Target, 2-phospho-L-lactate guanylyltransferase from Sphingomonadales: MAWTALVPIRTGPAGKSRLKGVLDADARGRLALDMARHVIDVLAQCPGIDRIVVLSNEAFDHPAAVWAKDGGQGLNAEISAFRNGFGASPLLVIHADLPLLARDDVDALLDAATRHGAALATDRLGQGTNALALADGRSFSFQFGQGSRILHCGADVAMPVLQRTGLSADLDTPADLEFLQERGLRV

Starting design, a minibinder of 67 residues: QEIRFSREYFEDIKELFEATVKTALRSFERETGLRGEEARREFEKTSQYKANKGAFERIRNLYLRSQ

Structure prediction before any mutation:
């Protein structure tokens, strides 16, 4: 039970751009970093996770994580290249914008993936993918993006799908921010 | 959990496909300004719609073969 956790962090002009109407650039940047650090802190507490890797175009400094430079090939190609290059199996891919993530959420996802070979955590609408766990070296086509749940289910038909608040409550829009502030997120 | 192409699983996937398409179409309408039948026709030409439809059809075909 030696999972590698890969945490993609998107930086640059498009980062949290849907929040431009409610947060200035400095506030958006601090929020994105705070959420990423929270996710990594949680992952560092998970006994099944042996290695935490941040995938980003700029270096990311956290004592529990190592940095892997995003080569600019696109998220799905970068995840595929990481998996093949590092021999990362078992692999967890998890988004950095999960401010409500708790250790129990990660443990539940990894447990489901261990039992079934793979598991997916969807978003609040139930249509996306906020985390994906592959317990073995199976062939898998990463298709993160809008509407990705059905795409990933097409790649692995029997994969269980979890919907837990800590995994589903990503922060991307002003509505997400309001929802999370009701649950104690400070900005 | 056993591999199942149960009717319940297939109905869940069908509902997921329909909901996913509905959400994507609303985003497409907002971005393009198109509405109604014209919006639907243009949306169905997008790579996003085609990818989602292809995934649904793949799962549907596997379900039908399992019956």
């Amino acid at each position: 039970m030696a999972w590698t956790a890969l945490v993609p962090i998107r930086t640059g002009p498009a980062g949290k751009s849907r929040l431009k109407g409610v947060l200035d650039a400095d506030a958006r940047g601090r929020l994105a970093l705070d959420m990423a650090r929270h996710v990594i802190d949680v992952l560092a507490q998970c006994p099944g996770i042996d290695r935490i890797v941040v995938l980003s175009n700029e270096a990311f400094d956290h004592p529990a994580a190592v940095w892997a430079k995003d080569g600019g090939q696109g998220l799905n190609a970068e995840i595929s290249a990481f998996r093949n290059g590092f021999g990362a199996s078992p692999l967890l891919v998890i988004h950095a914008d999960l401010p409500l993530l708790a250790r129990d959420d990660v443990d539940a996802l990894l447990d489901a993936a261990t039992r079934h070979g793979a598991a997916l955590a969807t978003d609040r609408l139930g249509q996306g993918t906020n985390a994906l766990a592959l317990a073995d070296g199976r062939s898998f086509s990463f298709q993160f993006g809008q509407g990705s749940r059905i795409l990933h289910c097409g790649a692995d038909v029997a994969m269980p799908v979890l919907q837990r608040t800590g995994l589903s409550a990503d922060l991307d829009t002003p509505a997400d921010l309001e929802f999370l502030q009701e649950r104690g997120l400070r900005v | 959990q056993e591999i199942r192409f149960s009717r319940e699983y297939f109905e869940d996937i069908k509902e997921l496909f329909e909901a996913t398409v509905k959400t994507a179409l609303r985003s497409f309408e907002r971005e393009t300004g198109l509405r109604g039948e014209e919006a639907r026709r243009e949306f169905e030409k997008t790579s996003q719609y085609k990818a989602n439809k292809g995934a649904f059809e793949r799962i549907r075909n596997l379900y039908l073969r399992s019956q």

The site centred on a target helix carrying R149, I150, L151, C153 and G154, with Q127, Q146, G147 and V157 in nearby loops. The binder met it mainly through helices 1 and 3. All structures and outcomes here were computed, with effects on binding judged from modelled interfaces rather than measured. Each mutant was made from, and compared with, the best design so far, called the reference.

## Mutant 1: A24->N

A24->N, in helix 1, came out about level with the reference in the prediction. Alanine had only grazed the target's Q146, whereas asparagine lay against it and formed a hydrogen bond. An exposed polar group gives up bonds to water when it pairs with another, which may explain the lack of net gain. The edit was not kept.

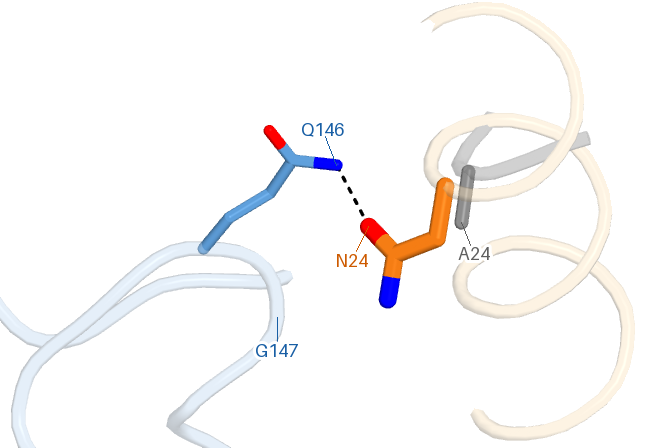
A24->N near target Q146 and G147, with the old side chain gray, the new one orange and the target residues blue. These views use one predicted model apiece and draw its polar contacts as dashes; some don't hold up in repeat predictions, and the text doesn't count them.

## Mutant 2: Q1->I, F5->L, I59->V

Together, Q1->I and F5->L in the N-terminal loop and I59->V in helix 3 came out far behind in the prediction. Q1 had made no lasting contact, but F5 had rested on target V157, and I59 on target C153 and G154. The mutant could not be placed reliably. Shrinking the hydrophobic side chains may have loosened the fit, though no single edit can be blamed.

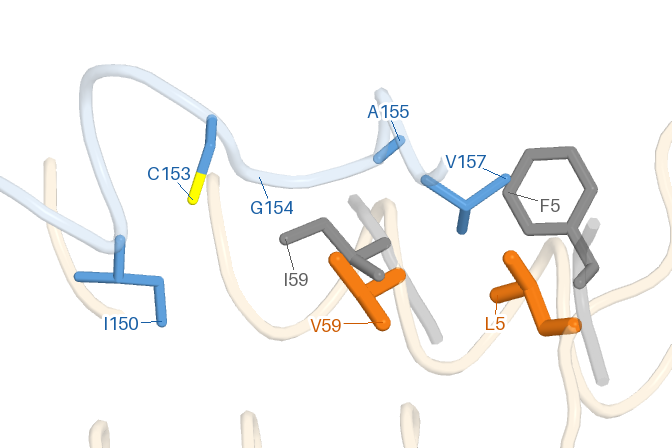
I59->V and F5->L with target I150, C153, G154 and V157.

## Mutant 3: T20->S

The prediction put T20->S, in helix 1, far behind. Threonine had sat against target G147, and with serine the binder's position became uncertain. Serine keeps the hydroxyl but lacks the methyl group, which suggests that this methyl helped cover the backbone left exposed by glycine.

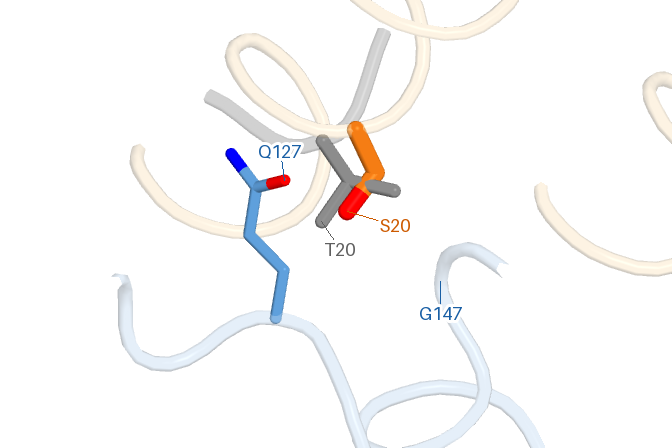
T20->S beside target Q127 and G147.

## Mutant 4: F17->L

F17->L, also in helix 1, fell far behind in the prediction. The ring had leaned on target I150, while the leucine mutant had no dependable binding arrangement. Both side chains are hydrophobic, so phenylalanine's longer reach or flat face probably mattered.

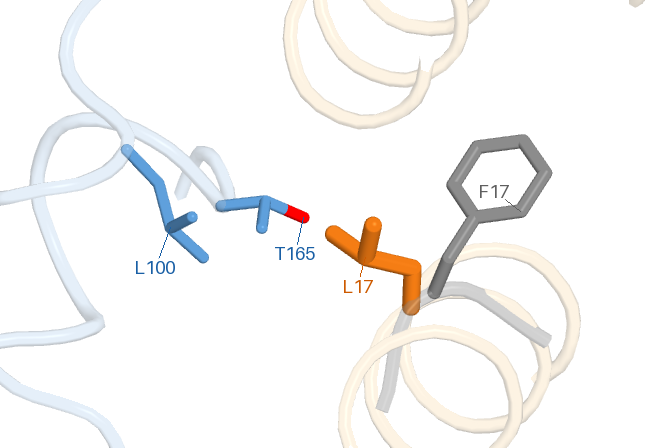
F17->L with target L100 and T165, the old binder laid onto the new pose.

## Mutant 5: Y9->F, I13->Q, A55->G

With Y9->F and I13->Q in helix 1 and A55->G in helix 3, the design came out far behind in the prediction. Y9 had hydrogen-bonded to the backbone of target V157, I13 had brushed target I150, and A55 had nestled against target I150 and L151. No trustworthy complex emerged afterwards. The edits removed a hydroxyl, made a hydrophobic position polar and put a flexible glycine in a helix, and any of these could have contributed.

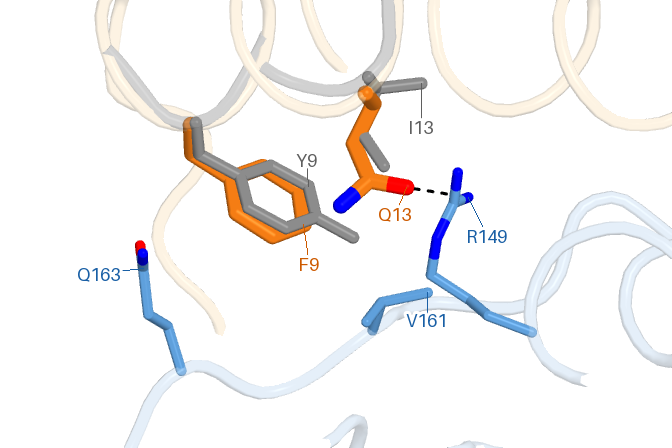
Y9->F and I13->Q with target R149, V161 and Q163, the old binder overlaid on the new pose.

## Mutant 6: Y9->G

Y9->G came out behind in the prediction. The hydrogen bond to the backbone of target V157 disappeared, and glycine made no consistent contact in its place. Binder F56 now pressed on target I150, apparently without making up the loss. Either the missing side chain or glycine's tendency to loosen helices could account for the result.

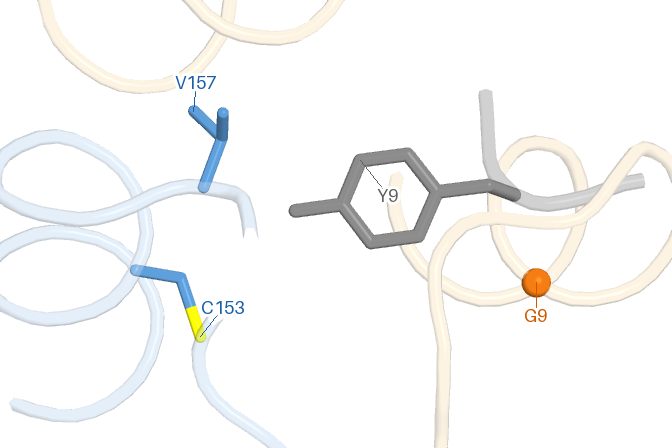
Y9->G near target C153 and V157.

## Mutant 7: A55->L

A55->L left the design far behind in the prediction. Alanine had fitted against target I150 and L151, and with leucine the binder found no convincing placement. Those hydrophobic neighbours should suit leucine chemically, so size was the likely problem. Where helices approach closely, a methyl group may be all that fits.

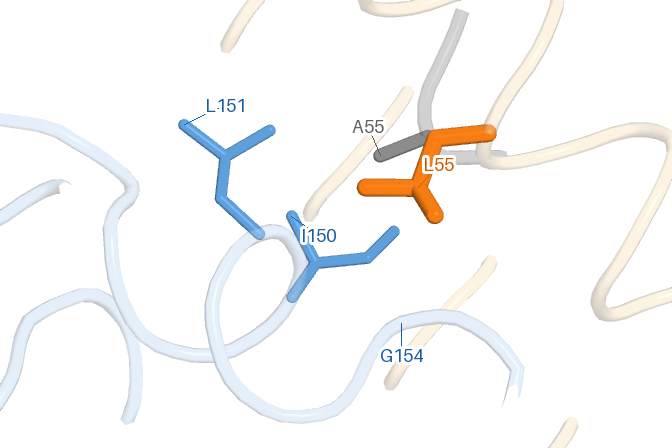
A55->L with target I150, L151 and G154.

## Mutant 8: I59->L

In the prediction, I59->L came out far behind. Isoleucine had covered target C153 and G154, but the mutant's contacts could not be assigned with confidence. Leucine is the same size and branches one carbon farther from the backbone, so this patch seemed sensitive to shape. Mutant 2, with valine here, was consistent with that reading, although it carried other edits.

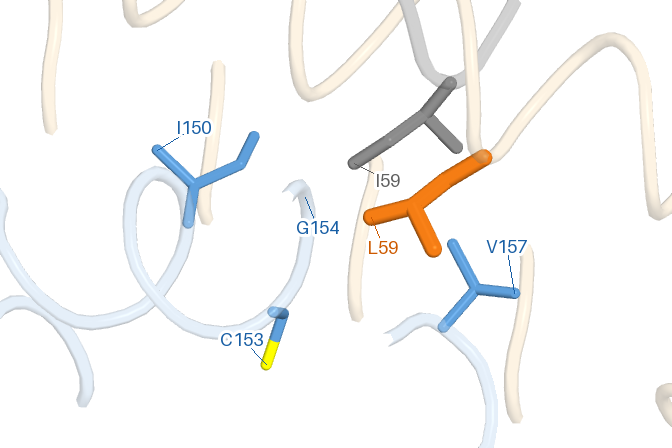
I59->L with target I150, C153, G154 and V157.

## Mutant 9: A51->F

A51->F, in helix 3, ended far behind the reference in the prediction. Alanine had just skimmed target L151, and the mutant had no well-defined position on the target. A light contact need not mean that there is a cavity to fill, and the ring may have had nowhere to go.

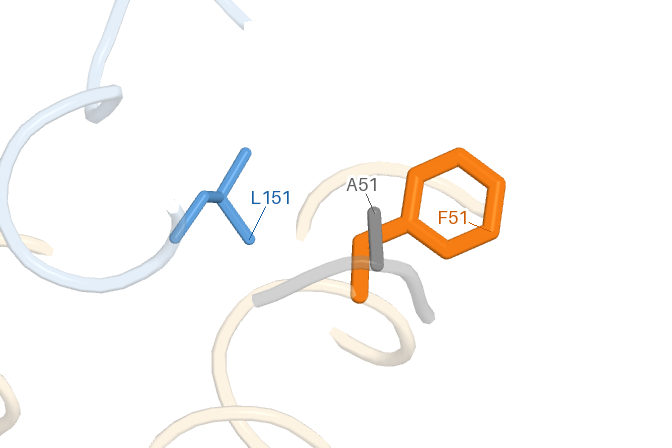
A51->F beside target L151.

## Mutant 10: L16->D

The helix 1 edit L16->D came out far behind in the prediction. Leucine had lain among target Q127, R149 and I150, and aspartate gave no reliable complex. Although an acid can pair with arginine, the likely effect here was to remove hydrophobic packing and put a charge where water could not easily reach it.

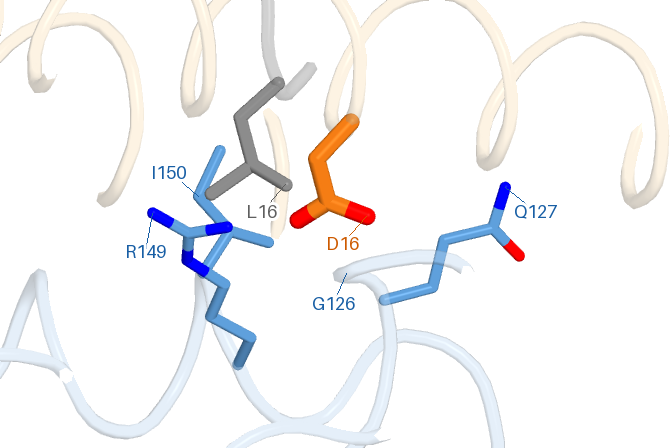
L16->D with target G126, Q127, R149 and I150.

## Mutant 11: T23->I

The prediction placed T23->I, in helix 1, far behind. Threonine had hydrogen-bonded to target Q127, and with isoleucine the binding geometry was unresolved. Isoleucine keeps the branching but replaces the hydroxyl with an ethyl group, so the lost bond, the added bulk or both may have been responsible.

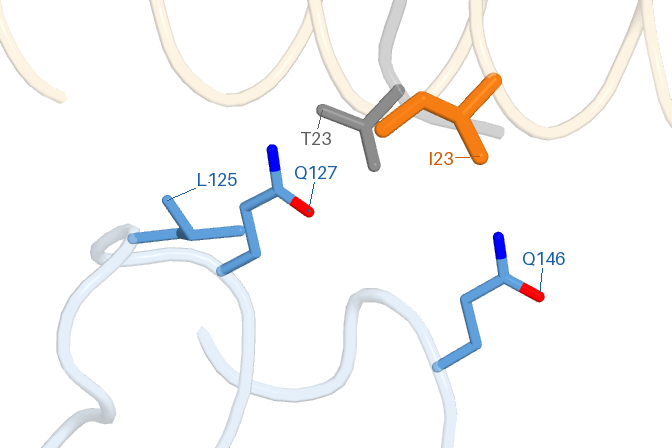
T23->I near target L125, Q127 and Q146.

## Mutant 12: A24->T

A24->T came out ahead in the prediction. Where alanine had scarcely reached target Q146, threonine settled against it. Asparagine had also reached Q146 without benefit, so contact alone did not explain the gain, and threonine's compact, branched shape may have fitted better. This mutant became the reference.

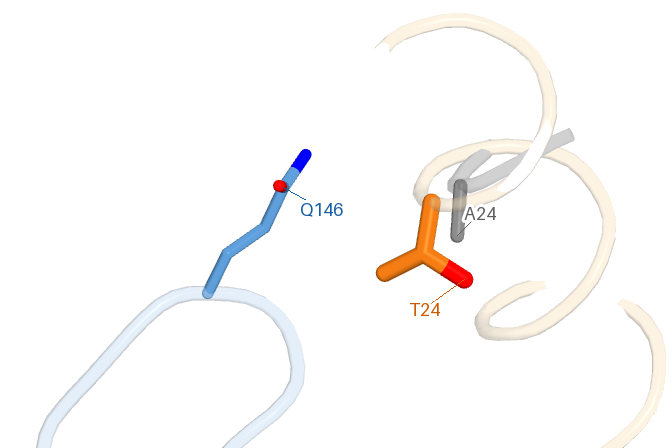
A24->T beside target Q146.

## Mutant 13: L16->E

Against the new reference, L16->E came out far behind in the prediction. Leucine's packing with target Q127, R149 and I150 gave way to an uncertain placement. Glutamate is longer than aspartate yet also fared badly, which pointed to charge and lost hydrophobic surface, more than reach, as the trouble.

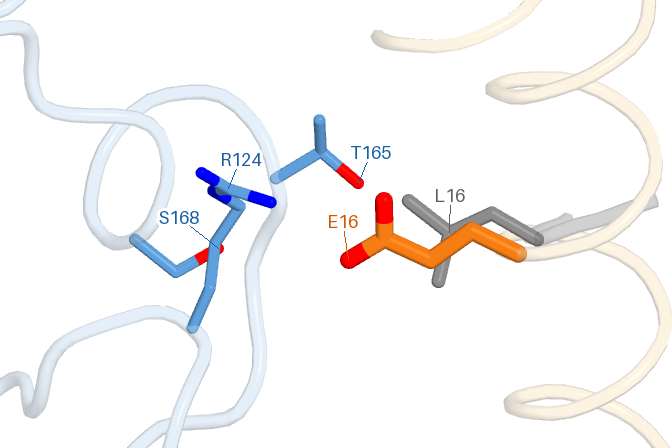
L16->E with target R124, T165 and S168, the old binder superposed on the new pose.

## Mutant 14: Y9->F

On its own, Y9->F fell far behind in the prediction. Without the hydroxyl, the ring could not bond to the backbone of target V157 and kept no stable contact. This edit might therefore have sufficed to set back mutant 5. The contacts did not explain why the drop was larger than with glycine, which had been tested on the earlier reference.

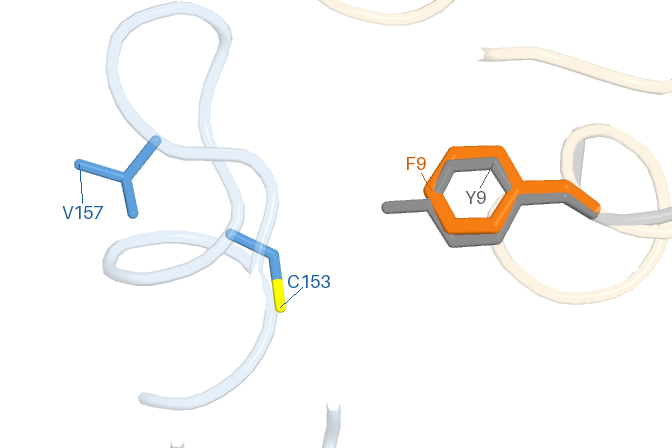
Y9->F near target C153 and V157.

## Mutant 15: N52->Y

N52->Y, in helix 3, came out far ahead in the prediction. Asparagine had rested on target I150 and L151. Tyrosine kept those contacts, extended over target G147 and hydrogen-bonded to the backbone of target Q146. It plausibly suited the site by offering a ring to the hydrophobic side chains and a hydroxyl to the loop beside them.

The interface also shifted elsewhere. Binder I13 gained packing with target C153, while binder F17 lost its packing with target I150. Binder Y9 and Q48 lost their bonds to the target backbone at V157 and Q146, respectively. A contact that seems essential in one design can thus be dispensable in another. This mutant, carrying T24 and Y52, became the reference.

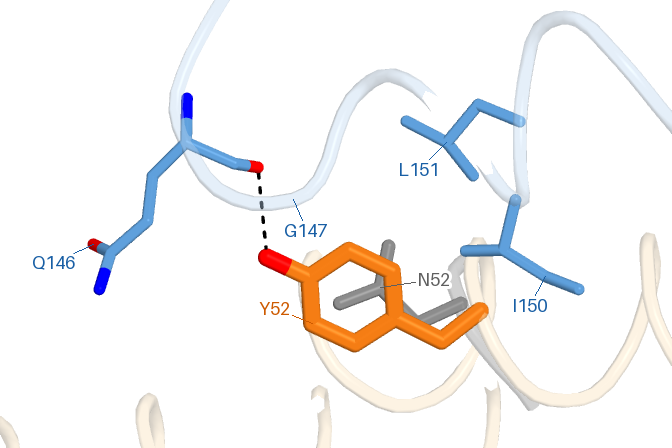
N52->Y with target Q146, G147, I150 and L151.

## Mutant 16: T24->A

The reversal T24->A came out roughly even in the prediction. In this reference, threonine touched target Q146 only lightly, as did the alanine that replaced it, and binder Q48 gained a hydrogen bond to Q146. Threonine's earlier advantage seemed to depend on its surroundings. The reference kept T24.

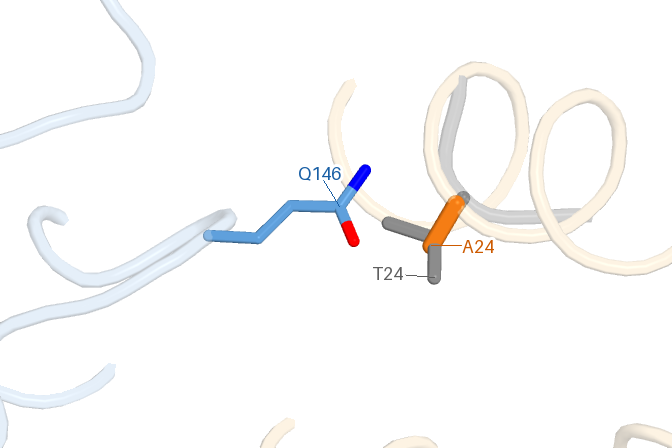
T24->A beside target Q146.

## Mutant 17: I3->R, F5->V, L62->A

The combination of I3->R and F5->V in the N-terminal loop with L62->A in helix 3 came out ahead in the prediction. I3 had only brushed target V157. Arginine formed a salt bridge with target D156, hydrogen-bonded to the target backbone at H116, D156 and V157, and lay along target A158 and M159. It also came near target R138, a like charge. F5 and L62 had both packed against target V157, whereas V5 only grazed target A158 and A62 hardly reached V157.

Elsewhere, binder Y9 now rested on target M159 and bonded to its backbone, binder F17 regained target I150, and binder I13 lost its packing with target C153. Arginine's long chain and hydrogen-bond donors suit an acidic loop with exposed backbone, and may have outweighed the lost packing, but none of these edits was tested alone. All were carried forward.

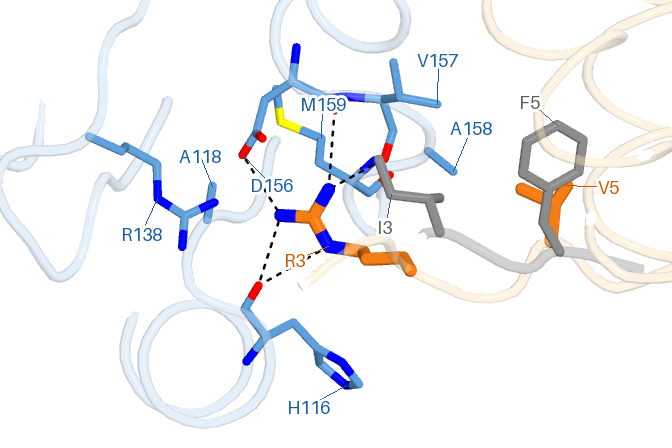
I3->R and F5->V with target H116, R138, D156, V157, A158 and M159.

## What the target wants

The best design overall was mutant 17, which came out far ahead of the start in the prediction and had a confidently modelled interface. It carried I3->R, F5->V, A24->T, N52->Y and L62->A.

Final sequence: QERRVSREYFEDIKELFEATVKTTLRSFERETGLRGEEARREFEKTSQYKAYKGAFERIRNAYLRSQ

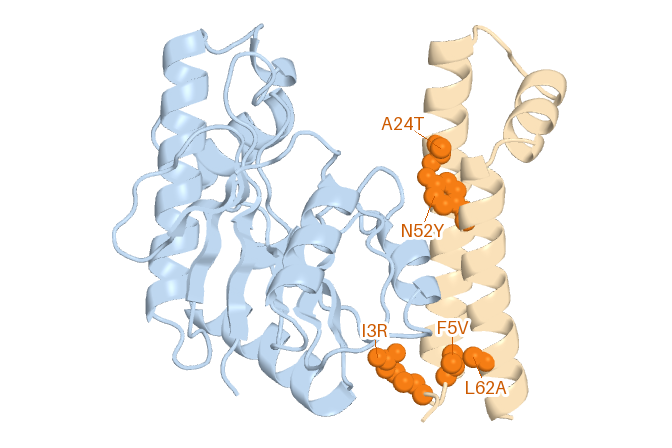
The final complex, with the target pale blue, the binder pale orange and the side chains that differ from the start as orange spheres.

The predictions favor a closely fitted hydrophobic core against the target helix, with binder L16 and F17 on target I150, a small A55 against I150 and L151, and a beta-branched I59 over C153 and G154. Tyrosine at binder position 52 gave the clearest gain, combining packing with a bond to the target backbone.

Around that core, they favor polar groups that reach the target's loops. In the final model, binder Y9 bonded to the backbone of target M159, and binder T23 and the backbone of A19 bonded to target Q127. Binder R3 paired with target D156, though it was favored only as part of a combination. Binder S27 bonded to target Q146 and binder R58 to the backbone of target G154, but neither was varied. Threonine was preferred to serine at binder position 20 in the starting design, while position 24 was tolerant.

The predictions argue against acids at binder position 16, bulky side chains at 51 and 55, and removal of the hydroxyl at 9 or 23. They also warn against trusting conservative swaps, since leucine in place of either F17 or I59 came out far behind.